# Side-chain replacements in an antibody Fv against a transposase

An arginine in a loop of the target transposase lies between the antibody's two chains, with more arginines, two short hydrophobic side chains and an acidic residue among the nearby features. All structures and binding effects described here are model predictions, not experimental findings.

Target sequence: MIRIDSIWLATELMDMRAGTETALARVIAVFGAAKPHCAYLFANRRATRMKVLVHDGFGIWLAARRLNQGKFHWPGIRHGSEMQLDIEQLQALVLGLPWQRAGSSGAITRL

Starting Fv: VH: EVQLVESGGGLIQPGGSLRLSCVVSGFTISSAWMSWIRQAPGKGLEWVSVIVIVGISRYADSVKGRFTISRDSSQNTLYLQMNSLRAEDTAVYYCARSDEEDDAWGQGTLVTVSS VL: DIQMTQSPSPLSASVGDRVTITCQASQDIYGFLNWYQQKPGKAPKLLIHDADTLEAGVPSRFSGSGSGTDFTFTISSLQPEDIATYYCQQGDLERATFGGGTKVEIK

The predicted pose of the binder on its target:
């Protein structure tokens, strides 16, 4: 089981054709480092695809996710260059659901 | 508007070297994936190389070790250094910007490798 | 390296015909497949990215479908200006491979 202590989202976009080495370089450019037990999230311009780079303490791996319909609710650059998510926010994000609690009582923010 | 202009093609003997240039305008070269694609006369398209935003480069197996892609952000120019040229490197060489939703291509520059 | 097998090549059809071109990858490329149009003496033009998404300004008679290893490009009603060579191209993991091309001619 992979232990993840922190989940970070980049508001800057990444080309989803990127491989693991390129994604790692992108993490370092945006976040300053790829820290152990952290996950780093990127989306494409259309927010129809995302990639997660995970440092698990022993190595780096990259996971990709595609929505067949709809888009990931990716925050714009006005929210800063990065955001931290908790696990419930991540679960909503990867399902293409609203995950920010910006005053919406109908948002899916709990499992 | 986005423009890409290749130059530096010409006739060269096998074993020679040549450097292609591609001057871009309408965008900053370091903000995009930049590629070289070639087309031998009467043949199909062949990808040659890419340099991605963070500066990592990839090469087709047919040119790896002989060709080097690079860019100069201050001159907004992409380069392809071609060493140890062979007859099968004869082609029109295109410079291209690509992203997931759009691309732009230059008009190409002809490289002929012949004795 | 990933091989792209494109068929048919060449292809002749009449104006108004439905034209179908197929592209098969040697391994799963998911949906990272593009379709290009190249007219004689011109640089290639991107028509479709991500297997099924039309570029801005591309006529709706062009379409793409497929995932995994098998992809299809369709011109629903061939027009005289569609005479060109069509290429599929995969771009996953920063490397690219083009198919051999399909030259479309009008009878």
């Amino acid at each position: 089981m992979i232990r993840i202590d922190s989940i970070w989202l980049a508001t800057e976009l990444m080309d989803m054709r990127a491989g693991t080495e390129t994604a790692l370089a992108r993490v370092i450019a945006v976040f300053g480092a790829a820290k152990p037990h952290c996950a780093y999230l990127f989306a494409n311009r259309r927010a129809t695809r995302m990639k997660v780079l995970v440092h698990d303490g022993f190595g780096i791996w990259l996971a990709a996710r595609r929505l067949n319909q709809g888009k990931f609710h990716w925050p714009g650059i006005r929210h800063g260059s990065e955001m931290q998510l908790d696990i419930e926010q991540l679960q909503a994000l990867v399902l293409g659901l609203p995950w920010q609690r910006a005053g919406s009582s109908g948002a899916i923010t709990r499992l | 508007e986005v423009q890409l202009v290749e130059s530096g093609g010409g006739l060269i003997q096998p074993g020679g070297s040549l450097r292609l240039s591609c001057v871009v305008s309408g965008f900053t070269i370091s903000s995009a994936w930049m590629s070289w694609i070639r087309q031998a006369p009467g043949k199909g398209l062949e990808w040659v190389s890419v340099i991605v935003i963070v500066g990592i480069s990839r090469y087709a197996d047919s040119v790896k070790g002989r060709f080097t892609i690079s860019r100069d952000s201050s001159q907004n120019t992409l380069y392809l250094q071609m060493n140890s040229l062979r007859a099968e490197d004869t082609a029109v060489y295109y410079c291209a910007r690509s992203d997931e939703e759009d691309d732009a291509w230059g008009q190409g520059t002809l490289v002929t490798v012949s004795s | 390296d990933i091989q792209m097998t494109q068929s048919p090549s060449p292809l002749s059809a009449s104006v108004g015909d439905r034209v179908t071109i197929t592209c098969q990858a040697s391994q799963d490329i998911y949906g990272f497949l593009n379709w290009y149009q190249q007219k004689p003496g011109k640089a290639p033009k991107l028509l479709i990215h991500d297997a099924d998404t039309l570029e801005a300004g591309v006529p709706s008679r062009f379409s793409g479908s497929g995932s995994g290893t098998d992809f299809t490009f369709t011109i629903s009603s061939l027009q005289p200006e569609d005479i060109a060579t069509y290429y599929c191209q995969q771009g996953d993991l920063e490397r690219a491979t083009f198919g051999g091309g399909t030259k479309v001619e009008i009878k």

Numbering is sequential along each chain. Antibody residues are marked heavy-chain or light-chain, and unmarked residues belong to the target.

That loop arginine, Arg17, lies against heavy-chain Trp33 and light-chain Phe32 and makes backbone hydrogen bonds with CDR-L3. Acidic antibody residues meet Arg45, Arg46 and Arg49, while CDR-H2 covers a helix bearing Glu21 and Thr22. Each variant is built on, and compared with, the best design so far.

## Heavy-chain I56L

Heavy-chain I56L gives no appreciable change in predicted affinity. Leucine rests against Glu21 and Thr22 as isoleucine does, suggesting that either branching pattern fits this part of the helix. Isoleucine stays.

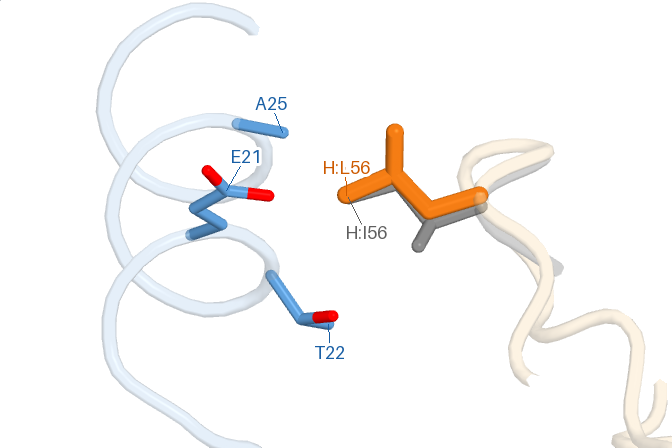
Heavy-chain I56L near Glu21, Thr22 and Ala25, with the old side chain gray, the new one orange and target residues blue. Only one of the repeated predictions is pictured each time, with dashes for its possible hydrogen bonds; a bond that most other predictions lack is treated as absent in the text.

## Light-chain D92H

Light-chain D92H has little effect on predicted binding. Both side chains only graze Met16 and Arg17, so this CDR-L3 charge appears to contribute little. Light-chain Phe32 and Leu93 lose contacts with that loop at no evident cost. Aspartate stays.

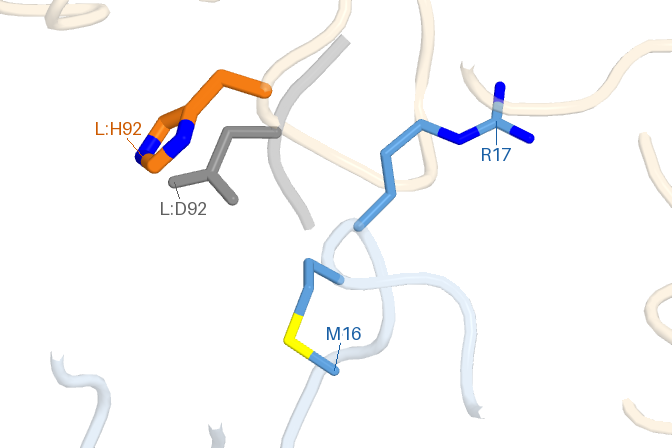
Light-chain D92H near Met16 and Arg17.

## Heavy-chain V52H

With heavy-chain V52H, the modelled hold on the target is far looser. Valine in CDR-H2 only brushes Thr22, and the histidine variant cannot be placed reliably. The larger, polar ring may not fit, but there are no dependable contacts to confirm this. Valine stays.

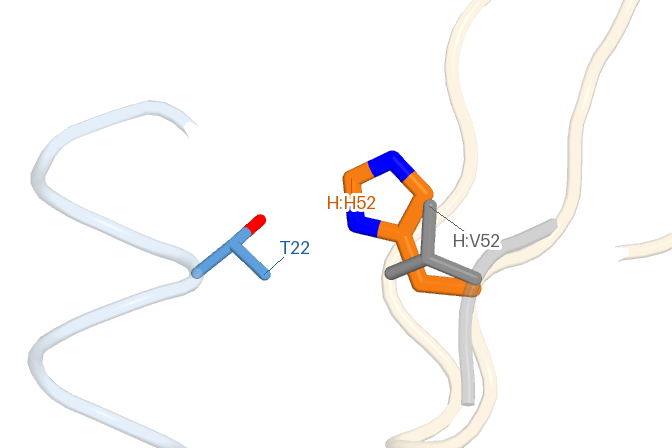
Heavy-chain V52H near Thr22, with the variant overlaid on the earlier design's pose.

## Light-chain L93N

In the light-chain L93N variant, predicted recognition of the target improves. The contacts do not explain this well: leucine's backbone hydrogen bond with Arg17 gives way to a marginal contact, and light-chain Phe32 loses packing against Met16 and Arg17. In possible compensation, light-chain His49 meets Arg46, and heavy-chain Glu100 no longer sits close to the like-charged Asp15. L93N is carried forward.

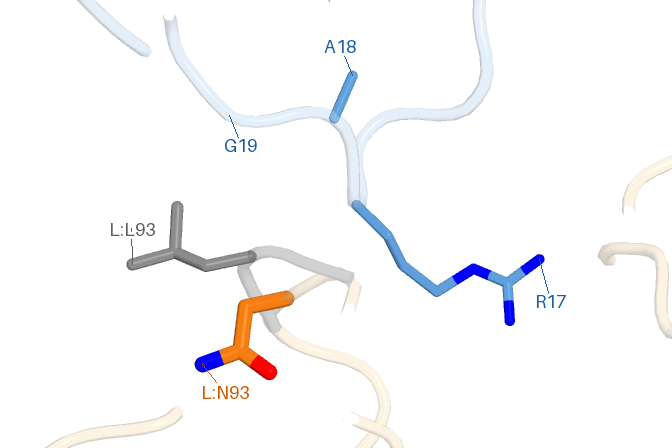
Light-chain L93N near Arg17, Ala18 and Gly19.

## Light-chain Y30D

Light-chain Y30D brings a gain in computed affinity. Tyrosine in CDR-L1 lies against Arg66, whereas aspartate forms a salt bridge and a backbone hydrogen bond with Arg49. A carboxylate probably suits this basic patch better than an aromatic ring. Elsewhere, heavy-chain Glu100 gains a hydrogen bond to the Met16 backbone while again approaching Asp15, and light-chain His49 releases Arg46. Y30D is carried forward.

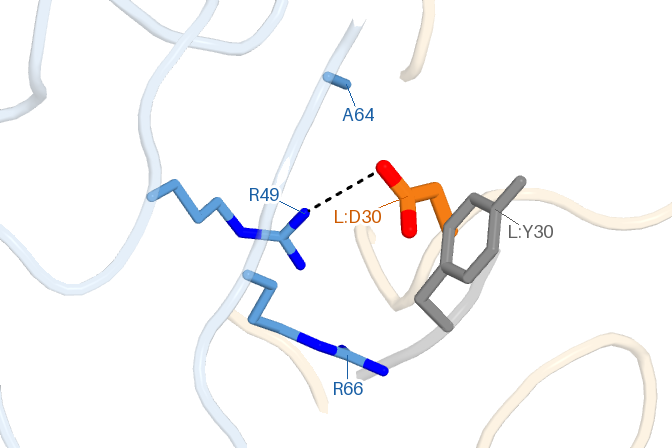
Light-chain Y30D near Arg49, Ala64 and Arg66.

## Heavy-chain R58F

Heavy-chain R58F greatly weakens predicted binding. Arginine in CDR-H2 forms a salt bridge with Glu21, while phenylalanine makes only glancing contact with Glu21 and Thr22. Loss of the charge pair is the likely cause, although heavy-chain Ile56 also leaves Thr22 and light-chain Asp30 loses its salt bridge with Arg49. Arginine stays.

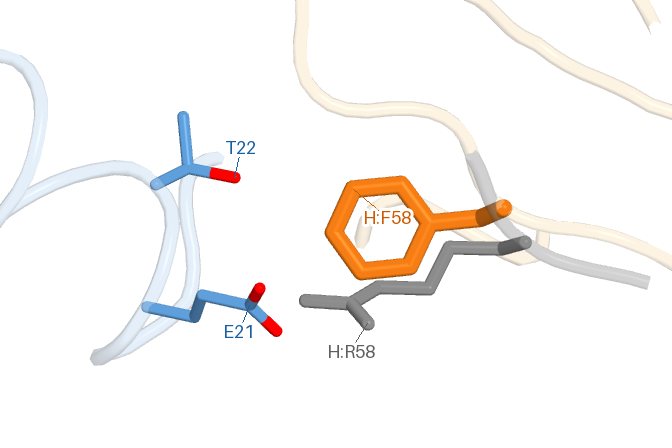
Heavy-chain R58F near Glu21 and Thr22.

## Heavy-chain I56S and R58Y, light-chain F32L

With heavy-chain I56S and R58Y plus light-chain F32L, the modelled hold on the target is much looser. Serine gives up isoleucine's packing against Glu21 and Thr22. Tyrosine hydrogen-bonds to Thr22 but cannot supply the salt bridge to Glu21. Leucine keeps phenylalanine's contact with Arg49 but loses Met16 and Arg17. Any of these could contribute, and none is kept.

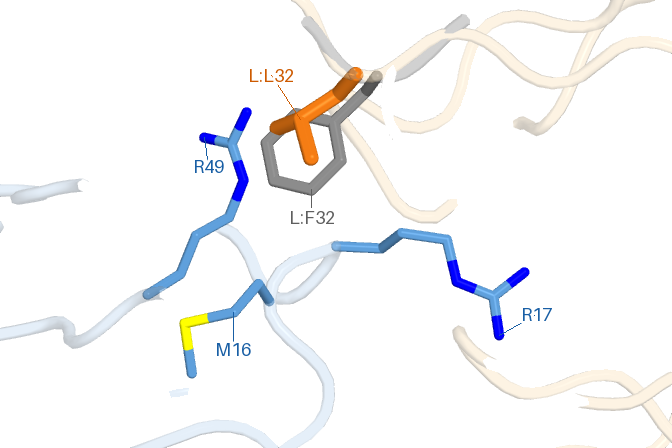
Light-chain F32L near Met16, Arg17 and Arg49.

## Heavy-chain E101D

In the heavy-chain E101D variant, predicted recognition is about equal to that of the best design so far. The shorter CDR-H3 side chain still forms salt bridges with Arg45 and Arg46, so either acid appears to serve in this setting. Glutamate stays.

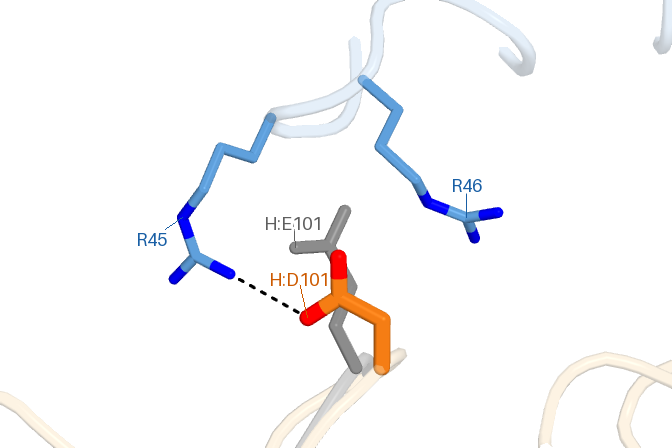
Heavy-chain E101D near Arg45 and Arg46.

## Heavy-chain D99T and D103A, light-chain I29V

Combining heavy-chain D99T and D103A with light-chain I29V yields a gain in computed affinity. Threonine gives up aspartate's salt bridge with Arg45 and only skims Asp15 and Arg17, while neighboring heavy-chain Ser98 gains a backbone hydrogen bond to Arg17. The other two positions have no persistent target contact before or after. Removing two acids may help CDR-H3 settle near Asp15, but no single replacement can be credited. All three are carried forward.

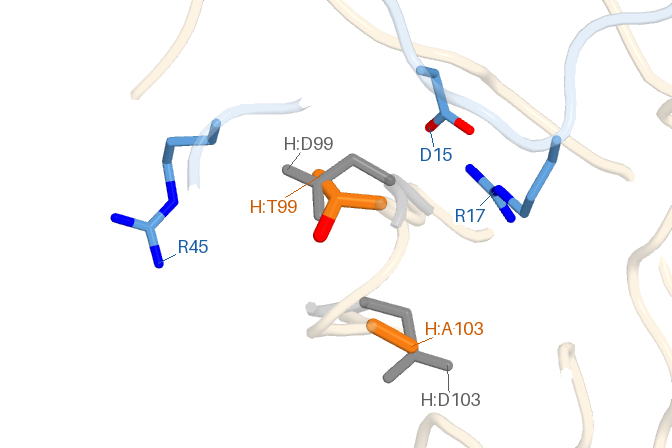
Heavy-chain D99T and D103A, with Asp15, Arg17 and Arg45.

## Heavy-chain R58F on the updated design

Heavy-chain R58F, now made alongside those three replacements, weakens predicted binding. The Glu21 salt bridge again disappears and heavy-chain Ile56 again leaves Thr22. Light-chain Asp30 and Phe32 also lose contacts. The repeated result supports a need for positive charge opposite Glu21, and arginine stays.

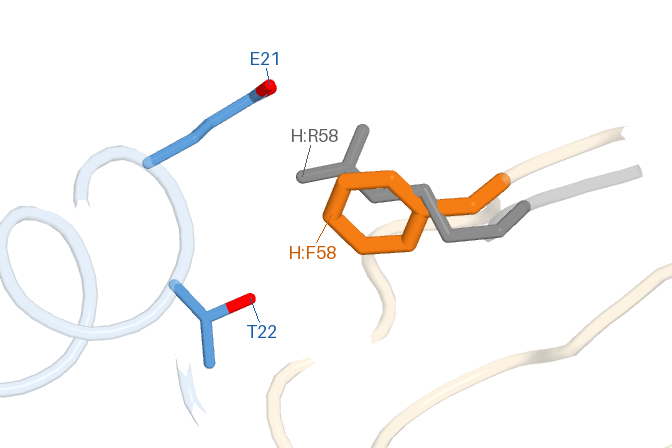
Heavy-chain R58F near Glu21 and Thr22.

## Heavy-chain T99D and E101D, light-chain D30Y

With heavy-chain T99D and E101D plus light-chain D30Y, the modelled hold on the target is far looser. Heavy-chain Asp99 does not recover its salt bridge with Arg45, and heavy-chain Asp101 pairs only with Arg46. Light-chain Tyr30 has no lasting target contact, whereas aspartate in the best design so far pairs with both Arg49 and Arg66. Light-chain Asp50 also loses Arg49. Weaker charge pairing is a plausible cause, consistent with the earlier Y30D result, though the replacements are not separated here. None is kept.

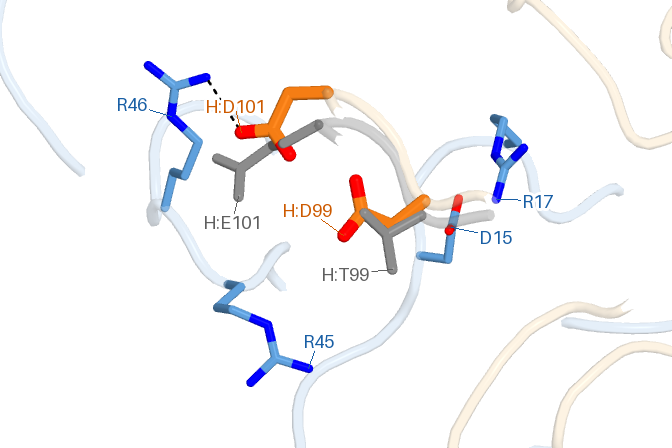
Heavy-chain E101D and T99D, with Asp15, Arg17, Arg45 and Arg46.

## Heavy-chain I29V

In the heavy-chain I29V variant, predicted recognition is essentially unchanged. Neither side chain at this CDR-H1 position makes sustained contact with the target, which fits the neutral result. Isoleucine stays.

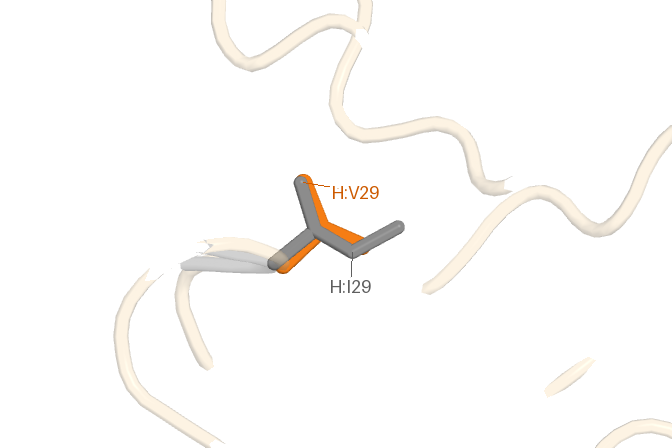
Heavy-chain I29V, with no target residue close enough to be drawn.

## Heavy-chain T99N, light-chain D30P and N93A

Heavy-chain T99N with light-chain D30P and N93A causes a large loss in computed affinity. The variant cannot be positioned reliably, so its contacts are unknown. Proline removes the charge that pairs with Arg49 and Arg66 and may distort CDR-L1. However, light-chain Asn93, whose backbone bonds with Arg17 in the best design so far, and heavy-chain Thr99 change too, so the cause is unresolved. None is kept.

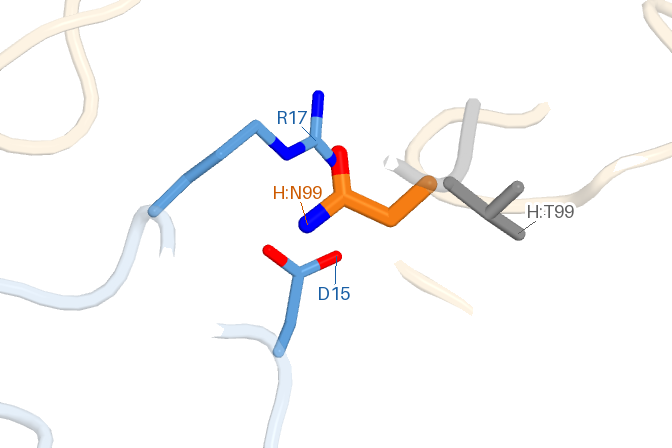
Heavy-chain T99N near Asp15 and Arg17, with the variant overlaid on the earlier design's pose.

## Light-chain G31F

Light-chain G31F weakens predicted binding. Phenylalanine lies against Arg49 and Arg66, which glycine hardly reaches, but adjacent light-chain Asp30 loses its backbone hydrogen bond to Arg49. The ring may crowd that interaction, or the loop may need glycine's flexibility. Glycine stays.

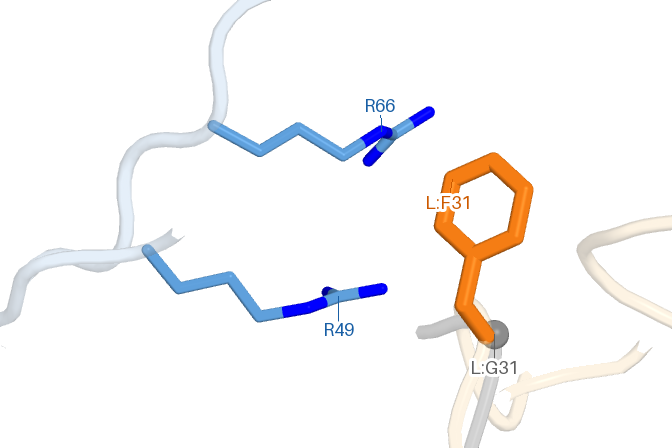
Light-chain G31F near Arg49 and Arg66.

## Heavy-chain T99S

With heavy-chain T99S, the modelled hold on the target is neither clearly firmer nor looser. Serine, like threonine, only skims Asp15 and Arg17, so the methyl group seems dispensable. Threonine stays.

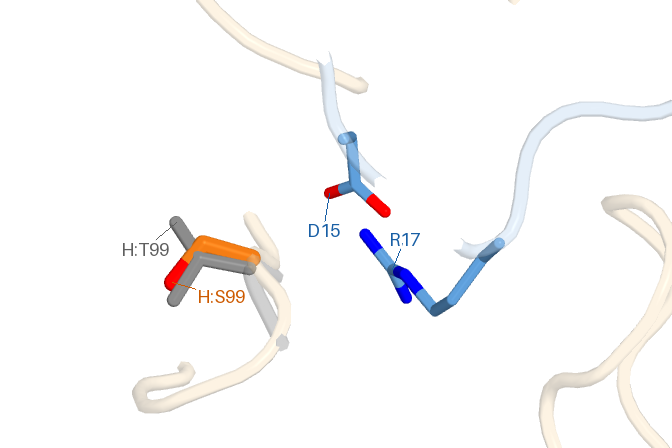
Heavy-chain T99S near Asp15 and Arg17.

## The final design and what the target favors

The best design overall carries heavy-chain D99T and D103A and light-chain I29V, Y30D and L93N. It is predicted to bind far better than the starting Fv, with a confidently modelled interface.

Final Fv: VH: EVQLVESGGGLIQPGGSLRLSCVVSGFTISSAWMSWIRQAPGKGLEWVSVIVIVGISRYADSVKGRFTISRDSSQNTLYLQMNSLRAEDTAVYYCARSTEEDAAWGQGTLVTVSS VL: DIQMTQSPSPLSASVGDRVTITCQASQDVDGFLNWYQQKPGKAPKLLIHDADTLEAGVPSRFSGSGSGTDFTFTISSLQPEDIATYYCQQGDNERATFGGGTKVEIK

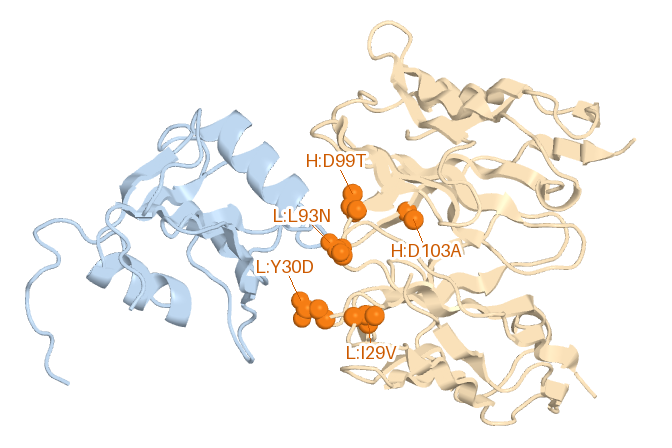
The final complex, with the target pale blue, the antibody pale orange and side chains that differ from the start as orange spheres.

The predictions favor charges placed opposite specific partners: aspartate at light-chain 30 for Arg49 and Arg66, an acid at heavy-chain 101 for Arg45 and Arg46, and arginine at heavy-chain 58 for Glu21. Not every acid is needed, since a small hydroxyl side chain serves at heavy-chain 99.

Around Arg17, the modelled interface combines aromatic packing from heavy-chain Trp33 and light-chain Phe32 with hydrogen bonds from heavy-chain Ser98 and light-chain Asn93 and Glu94. Heavy-chain Val54 and Glu100 and light-chain Asp50 add further contacts. Of these residues, only light-chain Asn93 is supported by a single replacement, which favors it over leucine. Against the helix, heavy-chain 56 accepts isoleucine or leucine.

The predictions argue against an aromatic in place of heavy-chain Arg58 or light-chain Asp30, and against bulky rings at heavy-chain Val52 or light-chain Gly31, even where a ring adds contact.